Side-chain edits in a minibinder directed at a Corynebacterium aldose epimerase

The starting design was a 64-residue minibinder that lay against several strands and neighbouring loops of its target, an aldose epimerase from Corynebacterium. All structures and binding changes described here came from computational prediction, and none was measured.

Target sequence: MTIPEARLRCGDTEAVICASGASIRSLRRAGRPLLREFSGEHPPEAANAVLAPWPNRVDGAAFEFRGRPHRLRVTEPERGHALHGFTLGTVFTLLTDRERARLRAVLGPEEGWPWRIELTVVYEALPEGLRARLSARNLSEVAAPCALGAHPYLDPQGRPLDECTLLFDATHRLPLGPSLIPLGEREPWSEPAIAMRGRGFDDAFVHAPGAHEVLLIHPDGRGVALRSAMPWTQLYTSPQRWLAVEPMTAPPNALNTGCDLGVLGPGEILTAEYSVLEIRNERGYLAA

Starting binder sequence: MRYRLISADLDVEARAYPQPVKNAKGEDSTIWYVYYDLRFLPLTYNEDGRLVNGDEEFTLIRID

Predicted structure:
């Protein structure tokens, strides 16, 4: 096998890290899952992968940077966009001990992307779950654009999504058009608790500055939290009723809008962090 | 939405999220999803209008 993996342990936490996409194959606490699991060599539907050097879409696979046009390879042919950077086609180098995995790749140069970005991903098993730390360093001798994200699909300890409530304190939604590119101004968001039955998303949101948590909770007390300080979240519901909660440093199409886009001088680093954590019942087991 | 969550043996800062529900009599009511430090506590109103989980009574006070 040419796809490296690492098993991480801390107390009741077990995680399997896949070098393809720097993805999380599985994350469990005491045998109960906190993320959608996958079994193939590569993460299907970007499952639990890191996204760089941009998350989400570049409109028409084209952007301008510092006055120069760039045309990326189209990776979403049905809409004509470049989607989720280069990490999903990348097998990272992987070093590990029992609690920590360090993954590294150099992204680029590629079609339409002349820069070299060194991406380092460190996963650390914790008593409560898993921490992901992302670092992108510009190896080029000129400024490079950069944004980071991840694509975790939350699993509330085996409970079906449609029986759960999403607790989600985003302040605004960024409306997306029919081709999933932002249209117009962000608008206030006022639904902090979302019953997931019958609800679908493929939507971008922004949070208040600082750390925040997105919570997926079943009435029986089983839940999962995604903790992050990244300002943007994409929510996506798959046809199989998995919910992706995608933390991002910049919104969709940031390579064209410049919104929250990192611009790294030579040797400069962009960092981001998120955690996926078990939610425990305060008073023990809640009755179903 | 930050709250002080208080009971006989608890006094902590929490986040709380109200959601409209129908109670057992079909009347409009509220469930409060209370969360602090990776712990989840759903609270509902009993027949006396007190906020409870099981037999334990709680108070929520908005602090932001």
């Amino acid at each position: 096998m040419t796809i490296p993996e690492a098993r991480l342990r801390c107390g009741d936490t077990e995680a399997v890290i896949c070098a393809s996409g720097a993805s999380i194959r599985s994350l469990r606490r005491a045998g109960r899952p906190l993320l959608r699991e996958f079994s193939g060599e590569h993460p299907p539907e970007a499952a639990n992968a890191v996204l760089a050097p941009w998350p989400n879409r570049v409109d028409g696979a084209a952007f301008e940077f510092r006055g120069r046009p760039h045309r990326l390879r189209v990776t979403e042919p049905e809409r004509g966009h470049a989607l989720h950077g280069f990490t999903l086609g990348t097998v990272f180098t992987l070093l590990t001990d029992r609690e920590r995995a360090r993954l590294r790749a150099v992204l680029g140069p590629e079609e339409g992307w002349p820069w070299r970005i060194e991406l380092t991903v460190v996963y650390e098993a914790l008593p409560e779950g898993l921490r992901a730390r992302l670092s992108a360093r510009n190896l080029s001798e000129v400024a490079a654009p950069c944004a980071l994200g991840a694509h975790p699909y939350l699993d509330p300890q085996g409970r079906p999504l449609d029986e759960c409530t999403l607790l989600f304190d985003a302040t605004h939604r960024l409306p997306l058009g029919p081709s999933l590119i932002p249209l117009g101004e962000r608008e206030p968001w006022s639904e902090p608790a979302i019953a997931m039955r019958g609800r679908g998303f493929d939507d971008a949101f922004v949070h208040a500055p600082g750390a925040h948590e997105v919570l997926l909770i079943h009435p029986d007390g089983r839940g999962v939290a995604l903790r992050s300080a990244m300002p943007w979240t994409q929510l996506y519901t798959s046809p199989q009723r998995w919910l992706a909660v995608e933390p991002m440093t910049a919104p969709p199409n940031a390579l064209n809008t410049g919104c929250d886009l990192g611009v790294l001088g030579p040797g400069e680093i962009l960092t981001a962090e998120y955690s996926v954590l078990e939610i425990r019942n305060e008073r023990g087991y809640l009755a179903a | 939405m930050r709250y002080r969550l208080i009971s006989a043996d608890l006094d902590v800062e929490a986040r709380a999220y109200p959601q409209p529900v129908k109670n057992a009599k079909g009347e409009d009511s509220t469930i409060w999803y209370v969360y602090y430090d990776l712990r989840f506590l759903p609270l509902t109103y009993n027949e006396d209008g007190r906020l409870v989980n099981g037999d334990e009574e709680f108070t929520l006070i908005r602090i932001d």

The backbones of binder L38 and F40 hydrogen-bonded to target R280, and that of F40 also to target E282. Binder Y17, Y35 and F40 covered a largely nonpolar surface including target L167, L215, I217 and I279. Salt bridges joined binder R15 to target D169 and E213, binder R39 to target E282, and binder D9 and E56 to target R283. Each step edited the binder and was compared with the parent sequence, the best design up to that point.

1. For F40->D, the model expected binding to fall. The phenylalanine, in the binder's fourth strand, had rested against target I217 and G221, whereas the variant could not be placed reliably. A short, charged side chain was probably a poor match for this nonpolar site.

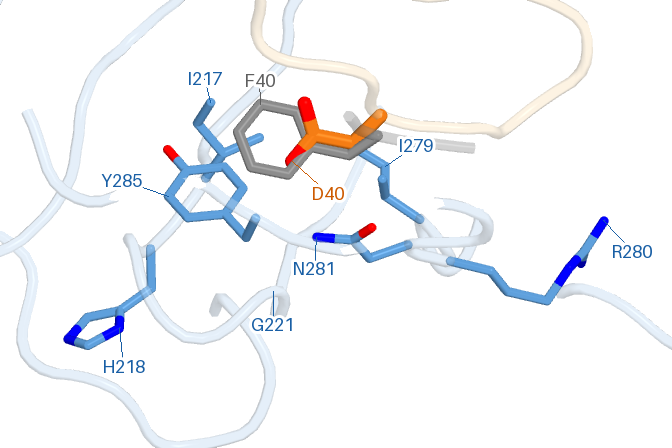
F40->D near target I217, G221 and I279, with the old side chain gray, the new one orange and target residues blue. Dashes in these pictures mark polar contacts in a single prediction; the discussion ignores those that don't recur across predictions.

2. With Y17->F, predicted affinity was about the same, and the parent was retained. The second-strand ring still met target L167 and P192 but lost A193 and its hydrogen bond to D169, while binder R15 lost its salt bridge to D169. These polar links apparently added little.

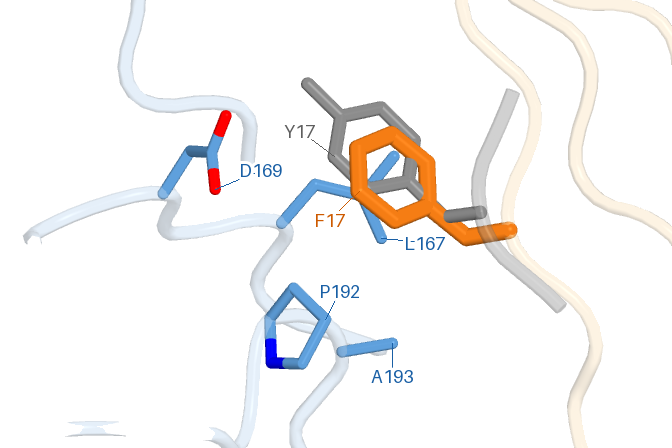
Y17->F beside target L167, D169, P192 and A193.

3. Together, Y17->R and F40->M compromised predicted affinity. They removed the rings lying against target L167 and I217, respectively, and no dependable binding arrangement emerged. Either loss could have been responsible.

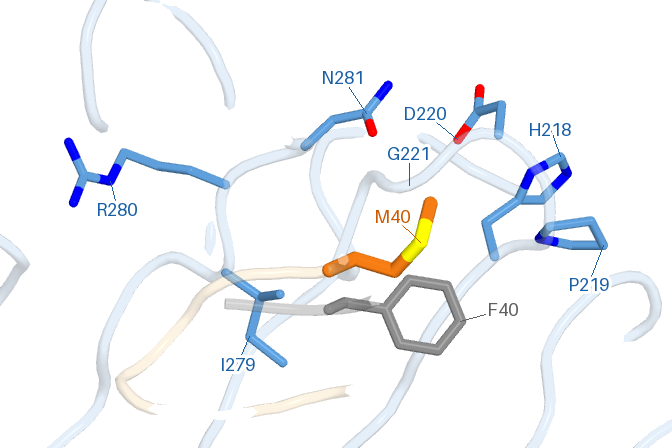
F40->M near target G221, I279 and R280.

4. With Q19->F and N53->D, binding was expected to increase, and this variant became the parent. In the second strand, F19 settled against target A193, which glutamine had only grazed. In the fifth, D53 turned a marginal contact with target R283 into a salt bridge, although binder D9 lost its own bridge to that arginine. Both new contacts were chemically reasonable, but their contributions could not be separated.

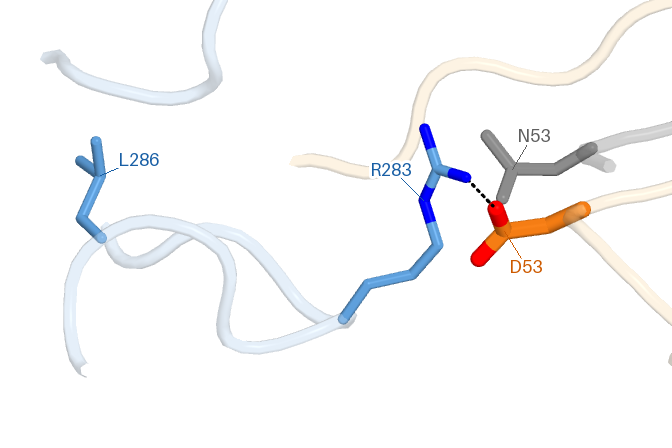
N53->D beside target R283 and L286.

5. According to the model, F19->K probably enhanced recognition, and it was carried forward. The lysine gave up the ring's contact with target A193 and found no stable partner. Elsewhere, binder R15 gained contact with target L167, including a hydrogen bond to its backbone, and binder M1 replaced Y17 against target P192. Any benefit seemed indirect, and the contacts did not clearly explain it.

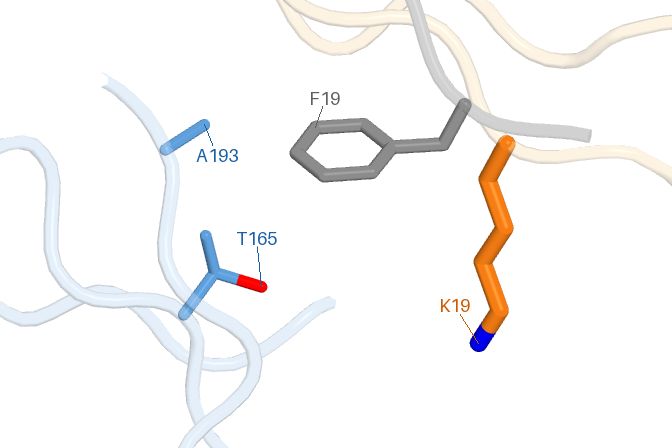
F19->K near target T165 and A193.

6. The predicted effect of L5->H was a large reduction in binding. This first-strand leucine had no persistent target contact, yet the variant could not be positioned with confidence. Histidine may have disturbed the binder's own fold, although the interface offered no evidence on this.

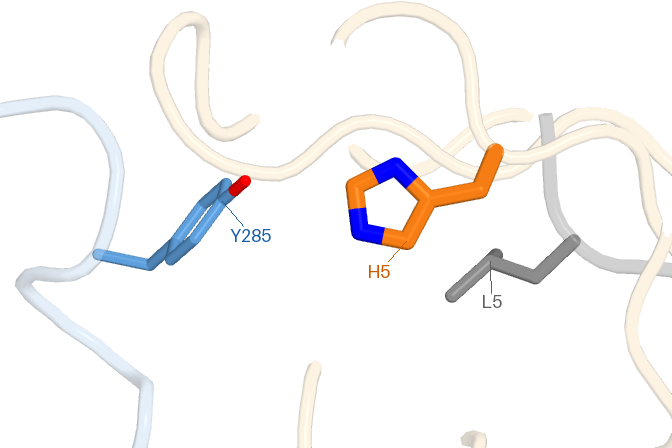
L5->H near target Y285, with the variant laid onto the earlier design's pose.

7. For D37->M with L38->F, the model expected binding to fall sharply. In this binder loop, M37 forfeited the aspartate's salt bridge to target R227. F38 kept the leucine's contacts with target E128 and L277 and its backbone bond to R280, but also lost R227. The binder shifted, moving its R15 from target L167 towards A211. Lost charge pairing and added bulk were both plausible causes.

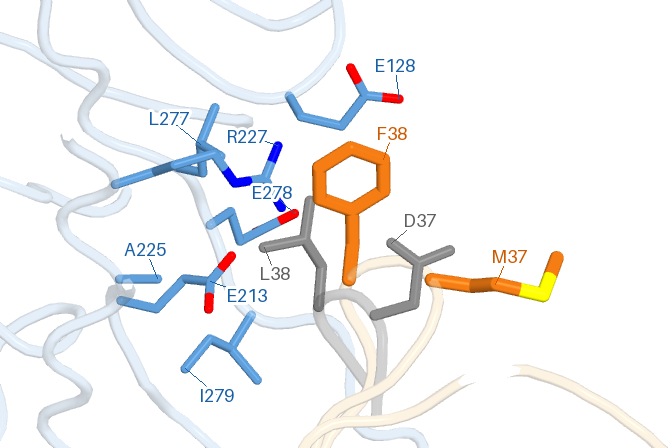
D37->M and L38->F among target E128, R227 and L277.

8. Relative to the parent sequence, L38->A showed a large loss of predicted affinity. Alanine only brushed target I279 and R280, losing the contacts with E128, R227 and L277 and the backbone bond to R280. The binder again shifted. Leucine's bulk probably filled this site and steadied the adjoining backbone.

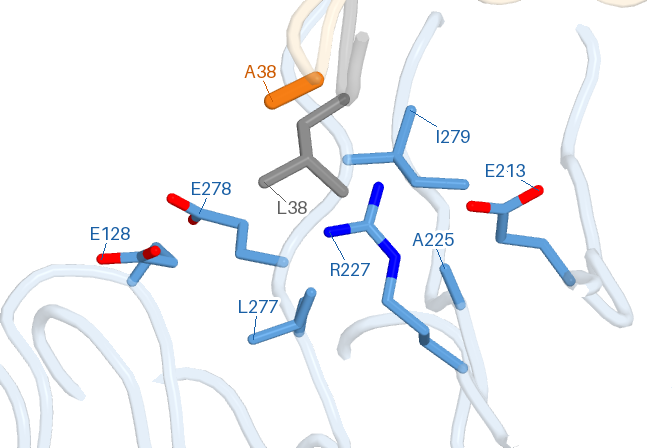
L38->A among target E128, L277 and I279.

9. The Y35->F edit greatly boosted predicted affinity and gave the next parent. The third-strand ring lost its hydrogen bond to target E213 and its contact with I217, but still lay against E213, L215 and I279. As the binder shifted, its Y17 reached target F168, and its M1 and R15 hydrogen-bonded to target D169 and A211. Those two bonds had also appeared in steps 7 and 8, so they could not alone explain the gain. Removing the hydroxyl may have let the rings seat better.

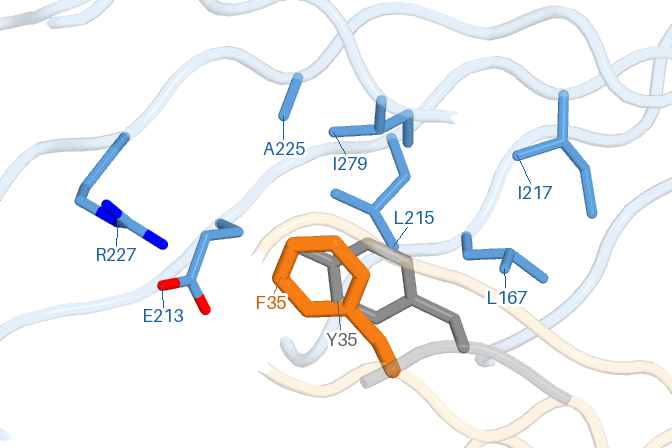
Y35->F among target E213, L215, I217 and I279.

10. With Y33->W, binding was expected to decrease greatly. This third-strand tyrosine had touched target T165, L167, A193 and I217, and tryptophan kept all but A193. The binder moved, and although its F35 gained contacts, its Y17 lost target F168 and L215 and its R15 lost A211. The larger ring probably displaced its neighbours.

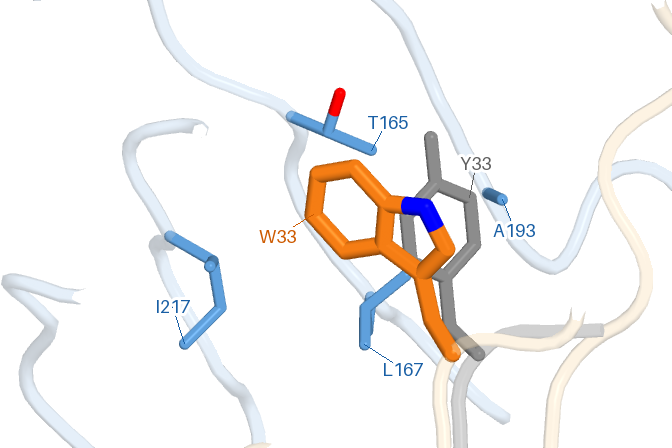
Y33->W among target T165, L167, A193 and I217.

11. According to the model, F35->Y with F58->W severely impaired recognition. Y35 recovered its hydrogen bond to target E213, but binder Y17 and R15 lost the same contacts as in step 10. In the sixth strand, F58 had scarcely reached target R283, and W58 made no lasting contact. Step 9 implicated the restored hydroxyl, though tryptophan may have contributed.

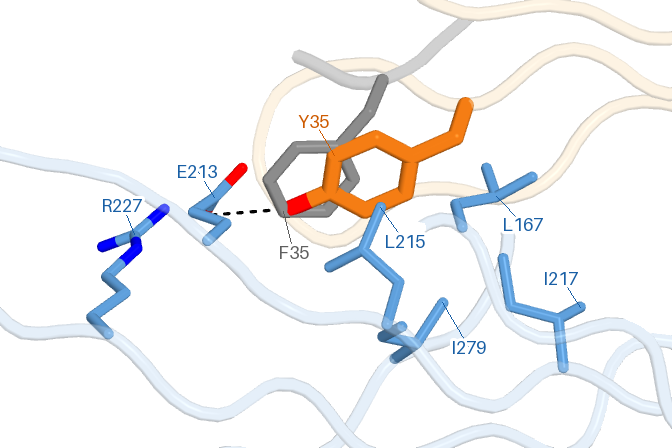
F35->Y among target E213, L215, I217 and I279.

12. The predicted effect of R39->N was a large drop in binding. The fourth-strand arginine had formed a salt bridge with target E282, which the shorter, neutral asparagine hardly reached. Binder Y36 also lost its hydrogen bond to E282, and binder L38 and F40 lost target I279 and G221. New bonds from binder D37 to target R280 did not compensate, suggesting that the original charge pair secured this whole segment.

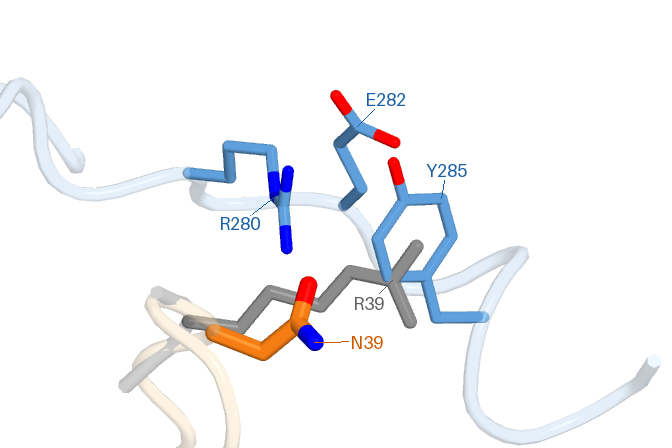
R39->N beside target R280, E282 and Y285.

13. For F35->K, the model expected binding to fall. Lysine formed a salt bridge with target E213 and still touched L215, but lost I279 and brought its charge close to R227. Repulsion and reduced nonpolar coverage probably outweighed the new pairing.

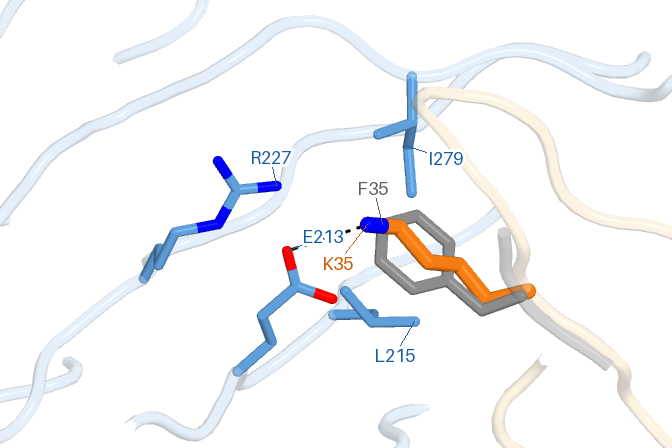
F35->K among target E213, L215, R227 and I279.

14. The variant carrying F40->E and E56->Y showed a large loss of predicted affinity. F40 had contacted target I217, G221, R222 and I279 through N281, whereas glutamate kept only I217 and lost the backbone bonds to R280 and E282. In the sixth strand, Y56 exchanged a salt bridge with target R283 for contact with L286. Both edits could have contributed.

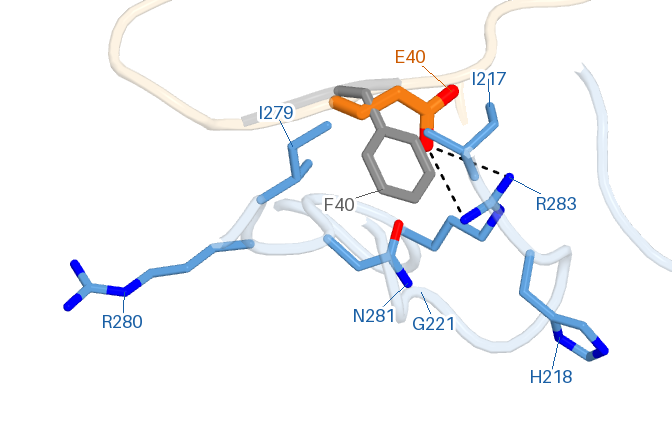
F40->E among target I217, G221, I279 and R280.

15. The F40->L edit compromised predicted affinity. Although nonpolar, leucine likewise retained only target I217 and lost both backbone bonds, while binder Y33 and Y36 also lost contacts. The site therefore seemed to need the ring's size and shape as well as its hydrophobicity.

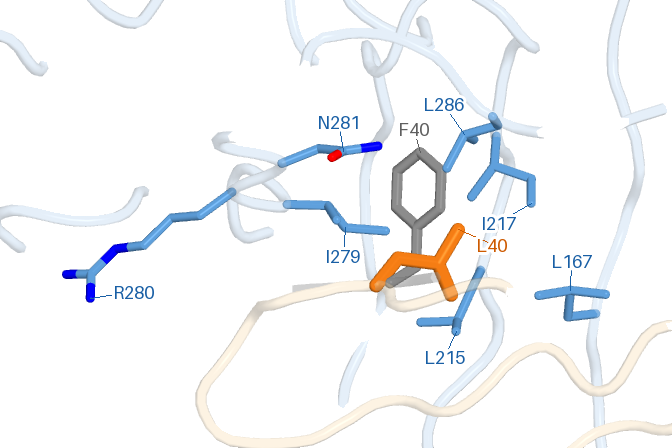
F40->L among target L215, I217, I279 and R280.

16. With F35->L, binding was expected to decrease. Leucine touched the same target residues, E213, L215 and I279, and binder R15 gained a salt bridge to E213. However, binder Y36, R39 and F40 each lost an interaction with target E282. The flat ring may have held the following segment in better alignment.

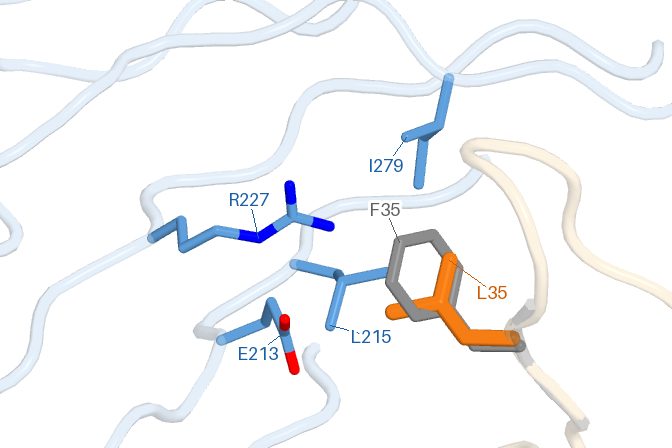
F35->L among target E213, L215, R227 and I279.

17. According to the model, Y17->Q with R39->E severely impaired recognition, and no trustworthy complex was obtained. Glutamine removed the ring covering target L167, F168, P192 and L215, while glutamate put a negative charge where arginine had paired with target E282. Step 12 made the charge reversal a likely contributor, but neither edit was isolated.

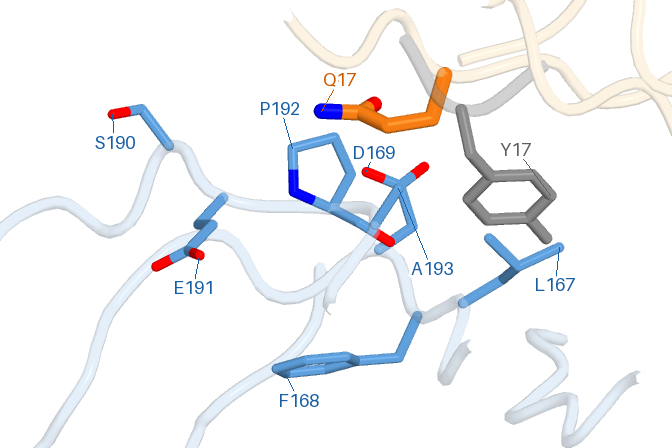
Y17->Q near target L167, F168 and P192, with the variant laid onto the earlier design's pose.

The best design overall came from step 9 and differed from the start by Q19->K, Y35->F and N53->D. Its predicted binding was far better, and its interface, in which binder K19 now touched target A193, was modelled with confidence.

Final binder sequence: MRYRLISADLDVEARAYPKPVKNAKGEDSTIWYVFYDLRFLPLTYNEDGRLVDGDEEFTLIRID

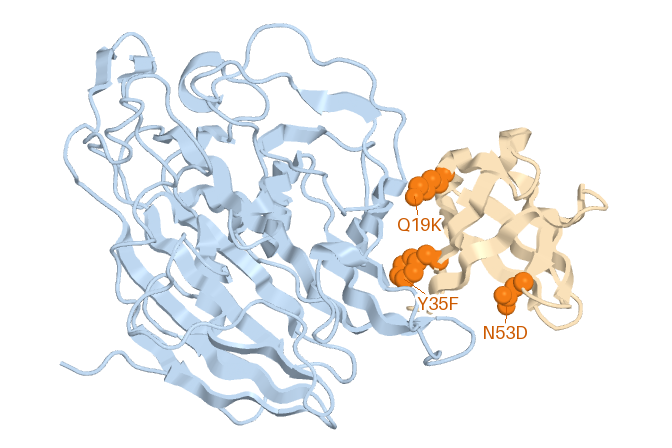
The final complex, with the target pale blue, the binder pale orange and side chains differing from the start as orange spheres.

Overall, the predictions favored a binder that covered the target's nonpolar surface with well-fitted rings and kept its backbone bonds to target R280 and E282. Phenylalanine was preferred at binder position 40, against target I217 and G221, and at 35, against target L215 and I279. Near target L167, binder position 17 accepted tyrosine or phenylalanine, while 33 favored tyrosine over tryptophan. Binder L38 suited the site beside target L277, and R39 complemented target E282. The best design also paired binder D53 and E56 with target R283, although neither was tested alone, and lysine was preferred to phenylalanine at binder position 19. The predictions disfavored charged or smaller side chains at binder positions 35 and 40, a hydroxyl at 35, shortening L38, neutralizing R39, and histidine in place of L5, despite that leucine's lack of steady contact with the target.